The target is a BolA-family transcriptional regulator from Cohaesibacter gelatinilyticus, or possibly one domain of it, and the binder is a nanobody.

Target sequence: MTVKHTIEKKLNHQLQPDFLEVIDESEKHHGHGGWREGGQTHFAVKIQAKAFTDLSRVQAHRLVHEIIAEELAGPVHALRLEIIKP

Starting nanobody: QVQLQESGGGLVQTGGSLRLSCKASGRTSNIFMMAWSRQAPGKQREFVASIDSDGGRTYYSGSVKGRFTVSRDNAKETVYLQMNDLKPEDSAVYYCAALVITYYGTSSELIPYWGRGTQVTVSS

Co-folded model of the target and the binder:
């Protein structure tokens, strides 16, 4: 199971978002002089979920990061995260 | 940048204990989470444990749950990994990570910074 797919599965399961986009941005950098080692190291996540409604910015980001902590402390080299409240 | 210094690795018998330390220095104010991962020869690096900088919540991989305890000392900016009931399969280089966050309006960027690692070898 890919890192991208794992992130998607965890976020869908835990937050049941109204919108979820997970992009492996490692591929977007191929034109800058080469192939990235292993791929699947740079991700952009955009997520809208009712769970964020009463959370502060920090609380909402923490909730997402906690769900995917294993990936963030493993293969991921960078995560861009955008939280959208309903 | 944040800088990480691990210590406490070594050789220990099966069933034994070790305590690893990781001191964070430099630009530590934006550390969101501290983590331990490990890598055995020929294997991919795997998550071991993490602790939030804000609320002290801890997370463990299934392979170490009940045997390992992560903790931190905020005054010393140091994270510990207490490893009990060690098994040969726990032998690995253990890496400390600081997950640093930057906020931009409704967005953020989280980047892990890794230490150089400390060897743990568990003899049978």
């Amino acid at each position: 199971m890919t890192v991208k797919h794992t992130i998607e599965k965890k976020l869908n399961h835990q937050l049941q978002p109204d919108f979820l986009e997970v992009i492996d941005e490692s591929e977007k950098h191929h034109g800058h002089g080469g192939w990235r080692e292993g791929g699947q190291t740079h991700f952009a996540v955009k997520i809208q979920a009712k769970a964020f409604t009463d959370l502060s910015r920090v609380q909402a980001h923490r909730l997402v990061h906690e769900i995917i902590a294993e990936e963030l402390a493993g293969p991921v080299h960078a995560l861009r995260l955008e939280i959208i409240k309903p | 940048q944040v800088q990480l210094q691990e210590s406490g690795g070594g050789l220990v018998q099966t069933g034994g204990s070790l305590r690893l330390s990781c001191k964070a220095s430099g630009r530590t104010s934006n550390i969101f989470m501290m983590a331990w991962s490990r890598q055995a020869p020929g294997k991919q690096r795997e998550f071991v444990a993490s602790i939030d900088s804000d609320g002290g919540r801890t997370y463990y991989s299934g392979s170490v749950k009940g045997r390992f305890t992560v903790s931190r000392d905020n005054a010393k900016e140091t994270v510990y990994l207490q490893m009990n009931d060690l098994k040969p399969e726990d032998s690995a280089v253990y890496y400390c990570a600081a997950l640093v966050i930057t906020y931009y309006g409704t967005s953020s960027e989280l980047i892990p910074y890794w230490g150089r690692g400390t060897q743990v070898t568990v003899s049978s």

The site spans a helical face of the target from R57 to A73, a loop carrying H77, and a strand from A78 to I83. The nanobody's CDR3 pairs backbone to backbone with that strand, while CDR1, CDR2 and some framework residues meet the helical face. Nanobody positions are numbered sequentially, not by an antibody scheme.

All structures and binding outcomes here are computed predictions, with no assay behind them. Every swap is in the nanobody, and each candidate is built on and compared with the baseline, the best design so far.

What does T to S at position 106, in CDR3, do?

Result: Predicted affinity holds steady, and the baseline stays. Both residues hydrogen-bond to the target's I83 through the backbone, so threonine's extra methyl group seems to add little.

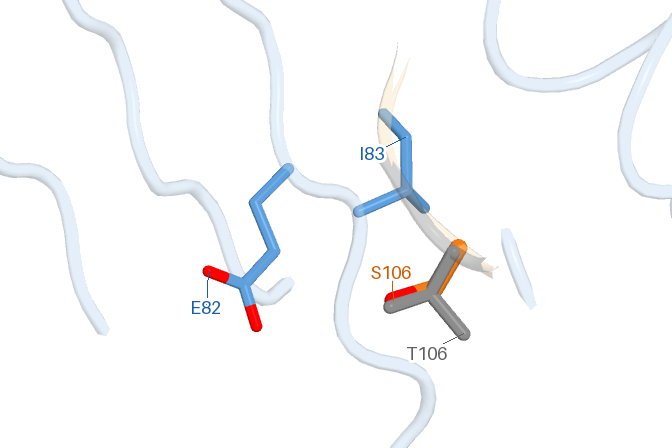
T to S at position 106 near target E82 and I83, with the old side chain gray, the new one orange and target residues blue. The close-ups each come from a single predicted structure, whose polar contacts are dashed; the text goes by what most predictions agree on, which may be fewer bonds.

How does L to N at position 110, in CDR3, fare?

Result: It is inferior by the score and is dropped. Asparagine keeps the backbone bond to target L79 and still touches H65, but loses leucine's contact with L72. Binder S107 also parts from target E82. The swap appears to give up hydrophobic packing without earning a hydrogen bond.

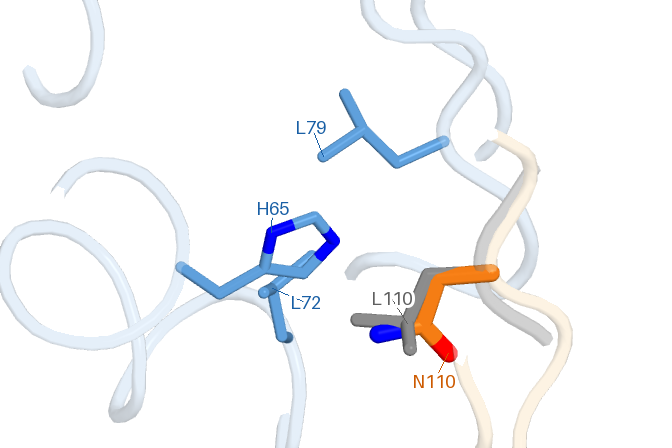
L to N at position 110, with target H65, L72 and L79.

What about S to V at position 108, in CDR3?

Result: Predicted affinity falls sharply, so the swap is discarded. Serine hydrogen-bonds to target H61 while its backbone pairs with L81. With valine, which is larger and has no hydroxyl, the complex cannot be modelled reliably.

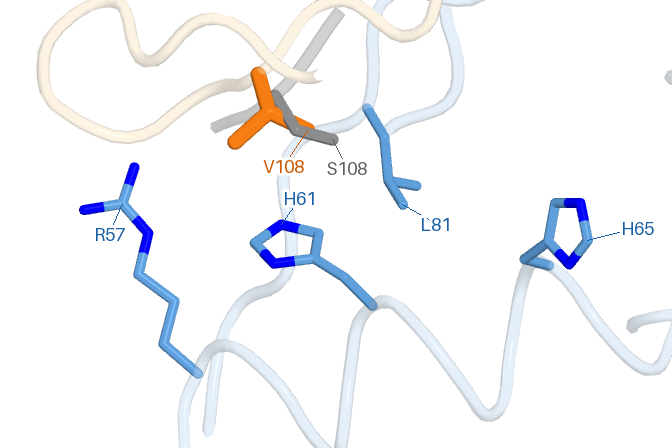
S to V at position 108, with target R57, H61, H65 and L81.

What follows from L to S at position 110?

Result: Predicted affinity rises, and this candidate becomes the baseline. Serine gives up leucine's packing against target H65 and L72, but hydrogen-bonds to H65 and keeps the L79 backbone bond. Binder F32 gains contact with target H61, and binder M33 and R57 settle against E66. The new bond, which asparagine does not make, may explain the difference.

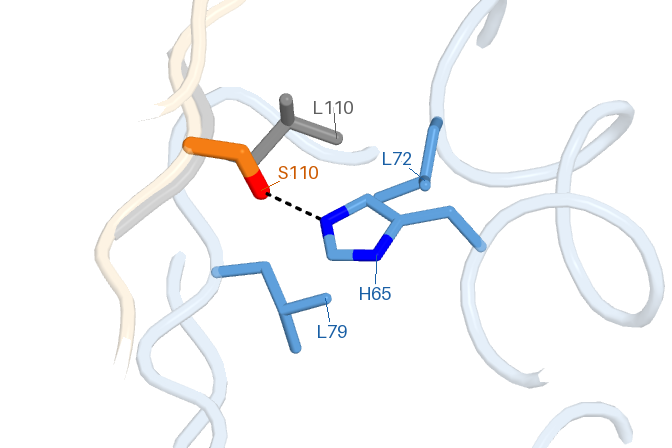
L to S at position 110, beside target H65, L72 and L79.

How does Y to F at position 59, in CDR2, compare?

Result: The two are level by the score, and tyrosine stays. Phenylalanine still rests against target E66 but lacks the hydroxyl that bonds to it, suggesting that this bond contributes little.

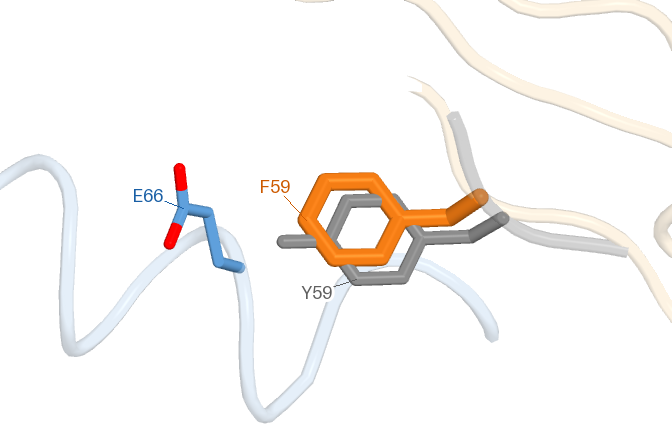
Y to F at position 59, with target E66.

What happens with S to W at position 108?

Result: The candidate is far inferior by the score and is set aside. Tryptophan touches target V58 and H61 and keeps the L81 backbone bond, but the hydrogen bond to H61 goes. Binder Y103 loses target R57 and V58, while Y104 picks up R80. The large ring probably crowds the neighboring part of CDR3.

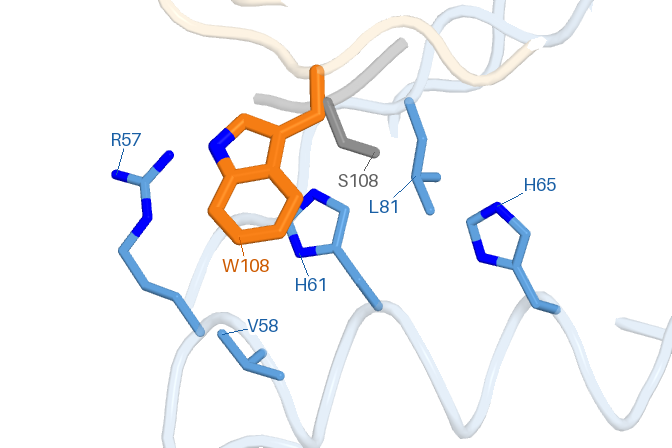
S to W at position 108, among target R57, V58, H61, H65 and L81.

And P to I at position 112, in CDR3?

Result: Predicted affinity falls steeply, and proline remains. Isoleucine lies against target H77 just as proline does, so the local contacts do not explain the drop. Farther away, binder F32, M33 and R57 lose contacts along the helical face, which may reflect a shifted fit.

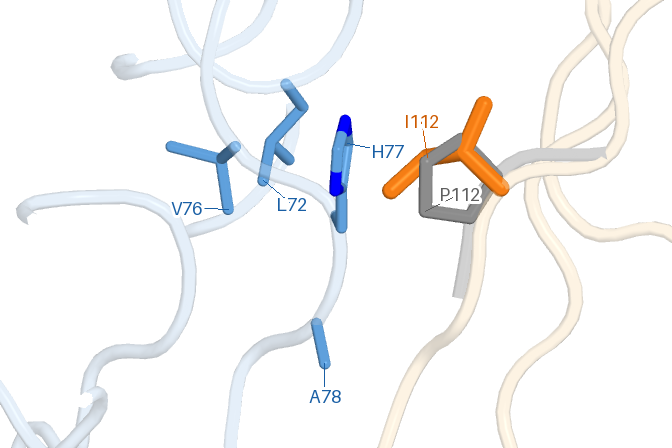
P to I at position 112, with target L72, V76, H77 and A78.

What does Y to S at position 59 do?

Result: Predicted affinity is essentially unchanged, as is the baseline. Serine makes no lasting contact with the target, giving up both the bond and the packing with E66, while binder D54 gains packing against target R62. Even the ring at position 59 looks dispensable.

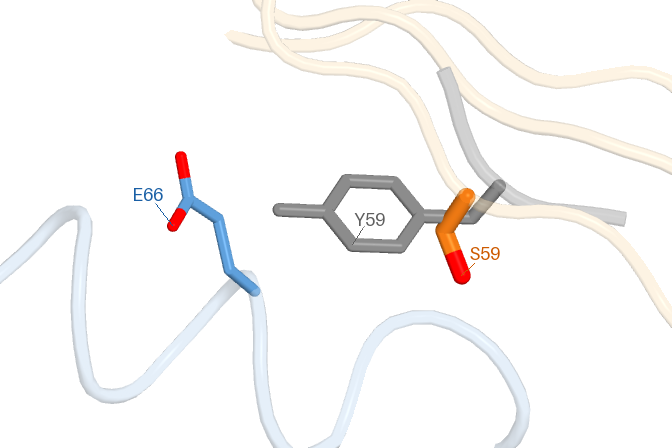
Y to S at position 59, near target E66.

How does S to R at position 108 turn out?

Result: It is much inferior by the score and is not kept. No dependable complex emerges once long, charged arginine replaces the serine bonded to target H61. Together with valine and tryptophan, this suggests there is little room here.

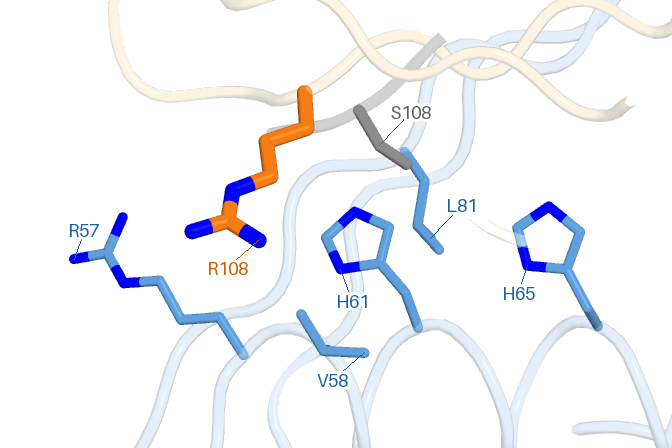
S to R at position 108, with target R57, V58, H61, H65 and L81.

What does T to S at position 106 do with S110 in place?

Result: Predicted affinity again stays level, and the swap is not adopted. Both residues use their backbone to bond to target I83 and, in this setting, H61, so the side chain appears secondary.

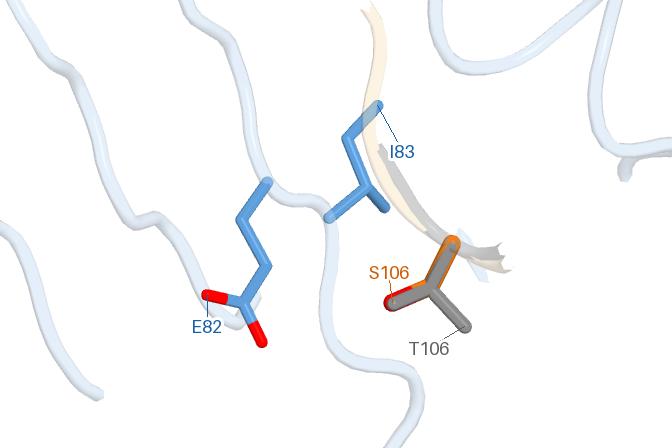
T to S at position 106, beside target E82 and I83.

What comes of combining F to Y at position 32, S to T at position 107 and S to P at position 110?

Result: Predicted affinity falls a long way, and the baseline stands. There is no trustworthy structure to inspect. In the baseline, F32 in CDR1 lies against target H61, R62 and H65, and S107 against E82. Proline at 110 lacks both a hydroxyl and a backbone NH, so it could disrupt the bonds to H65 and L79, but no single swap can be blamed.

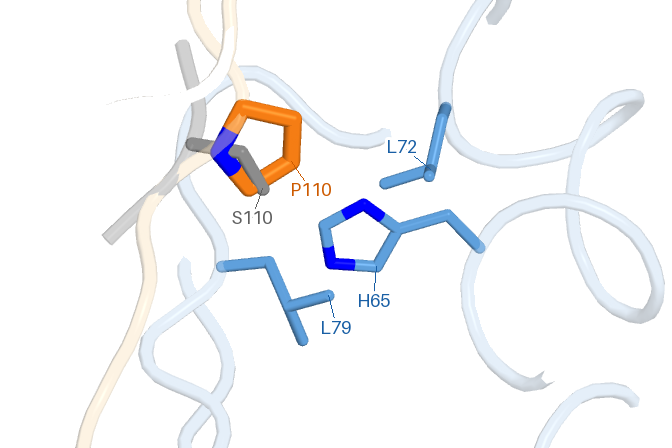
S to P at position 110, with target H65, L72 and L79.

How does P to T at position 112 fare?

Result: This candidate is superior by the score and becomes the baseline. Where proline only leans on target H77, threonine bonds to H77 through its backbone and adds a hydrogen bond to the backbone of L72. Binder L99 loses contact with target H65. Similarly branched isoleucine also has a backbone NH yet makes none of these bonds, so the hydroxyl is probably what matters.

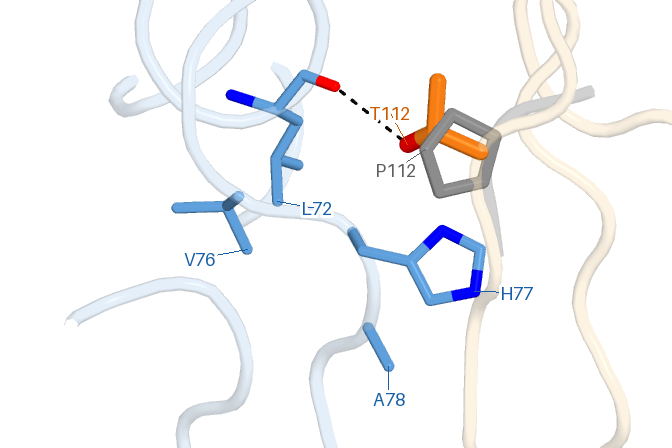
P to T at position 112, beside target L72, V76, H77 and A78.

What about T to V at position 106, S to I at position 107 and S to G at position 108 together?

Result: The candidate ties by the score, and none of the swaps carries forward. V106 keeps the bond to target I83 but loses the one to H61. I107 rests on R80 and E82, where serine only grazes the target. G108 keeps the L81 pairing and bonds to H61 through its backbone. Gains and losses may cancel, but tolerance of glycine fits a tight space at 108.

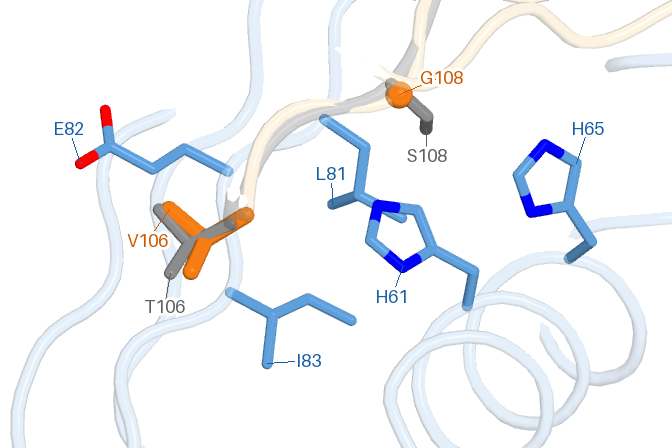
S to G at position 108 and T to V at position 106, with target H61, H65, L81, E82 and I83.

What follows from D to R at position 52, T to S at position 106 and S to T at position 107?

Result: Predicted affinity rises, and all three join the baseline. In CDR2, D52 forms a salt bridge with target R62 but sits near negatively charged E66. Arginine reverses this, bridging to E66 while lying near positively charged R62. S106 keeps its backbone bonds, and T107 sits more firmly against E82.

Elsewhere, binder Y103 gains a hydrogen bond to target R62 and G105 one to H61, while Y59 loses its bond to E66. The swap at 106 is neutral alone on earlier baselines, which points toward the other two, though neither is isolated.

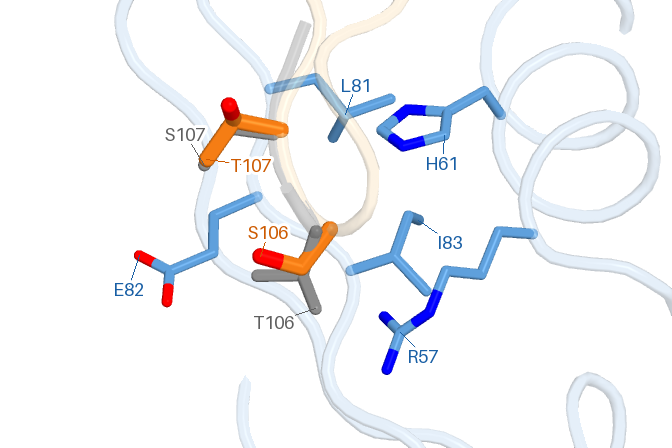
T to S at position 106 and S to T at position 107, with target R57, H61, L81, E82 and I83.

What happens with L to E at position 99, G to Q at position 105 and S to Q at position 110?

Result: The candidate is far inferior by the score and is dropped. These CDR3 swaps yield no reliable complex. They put a charge where leucine meets target L72, add bulk where glycine's backbone bonds to H61, and lengthen the residue bonded to H65 and L79. Any of them could be responsible.

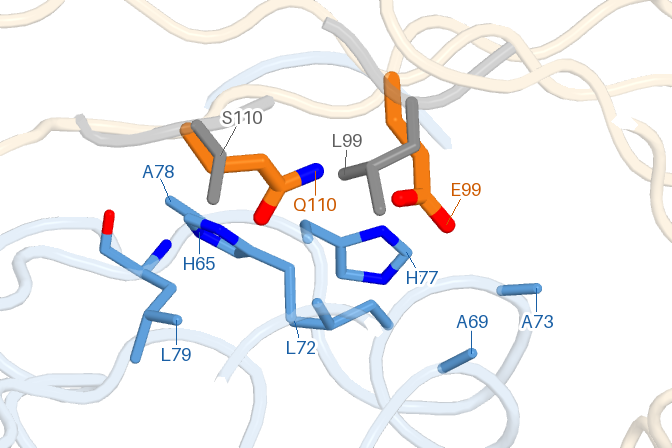
S to Q at position 110 and L to E at position 99, with target H65, A69, L72, A73 and H77 to L79.

How does Y to V at position 103, in CDR3, compare?

Result: Predicted affinity falls, so tyrosine stays. Its ring spans target V58, H61 and R62, and it hydrogen-bonds to R62. Valine touches only H61, probably being too short to cover this patch.

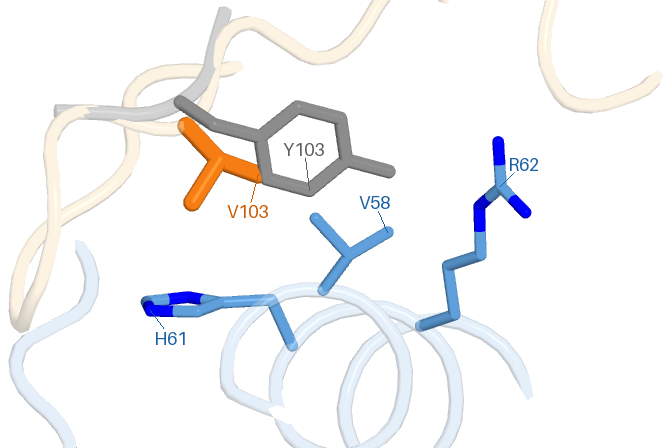
Y to V at position 103, with target V58, H61 and R62.

The best design overall carries R52, S106, T107, S110 and T112. It is far superior to the start by the score, and its interface is predicted with confidence.

Final nanobody: QVQLQESGGGLVQTGGSLRLSCKASGRTSNIFMMAWSRQAPGKQREFVASIRSDGGRTYYSGSVKGRFTVSRDNAKETVYLQMNDLKPEDSAVYYCAALVITYYGSTSESITYWGRGTQVTVSS

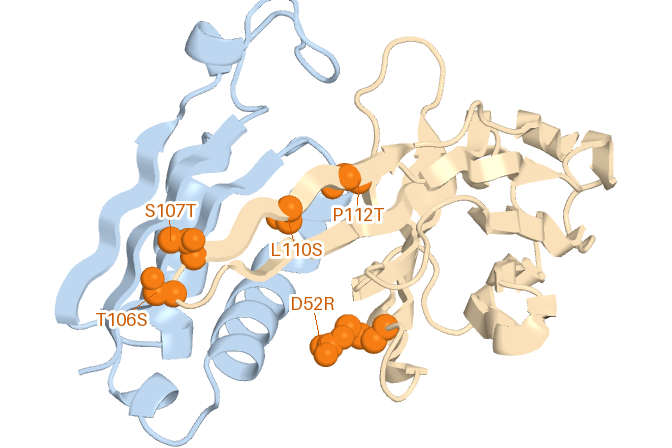
The whole final complex, with the target pale blue, the binder pale orange and side chains that differ from the start as orange spheres.

What does this target want from a binder?

The predictions favor a CDR3 whose backbone at 106, 108, 110 and 112 bonds to target I83, L81, L79 and H77. They favor small hydroxyl side chains along that stretch: serine at 108 for H61, serine at 110 for H65, and threonine at 112 for the backbone of L72. On the helical face, they favor tyrosine at 103 over valine. The best design also has binder F32, L99 and I101 for packing, with salt bridges from binder R52 and R57 to target E66 and from D54 to R62, though these are not tested singly.

Positions 59 and 106 appear tolerant. The predictions argue against side chains larger than serine at 108, asparagine at 110 and isoleucine at 112. Proline and glutamine at 110 are suspect too, although each is tried only in combination.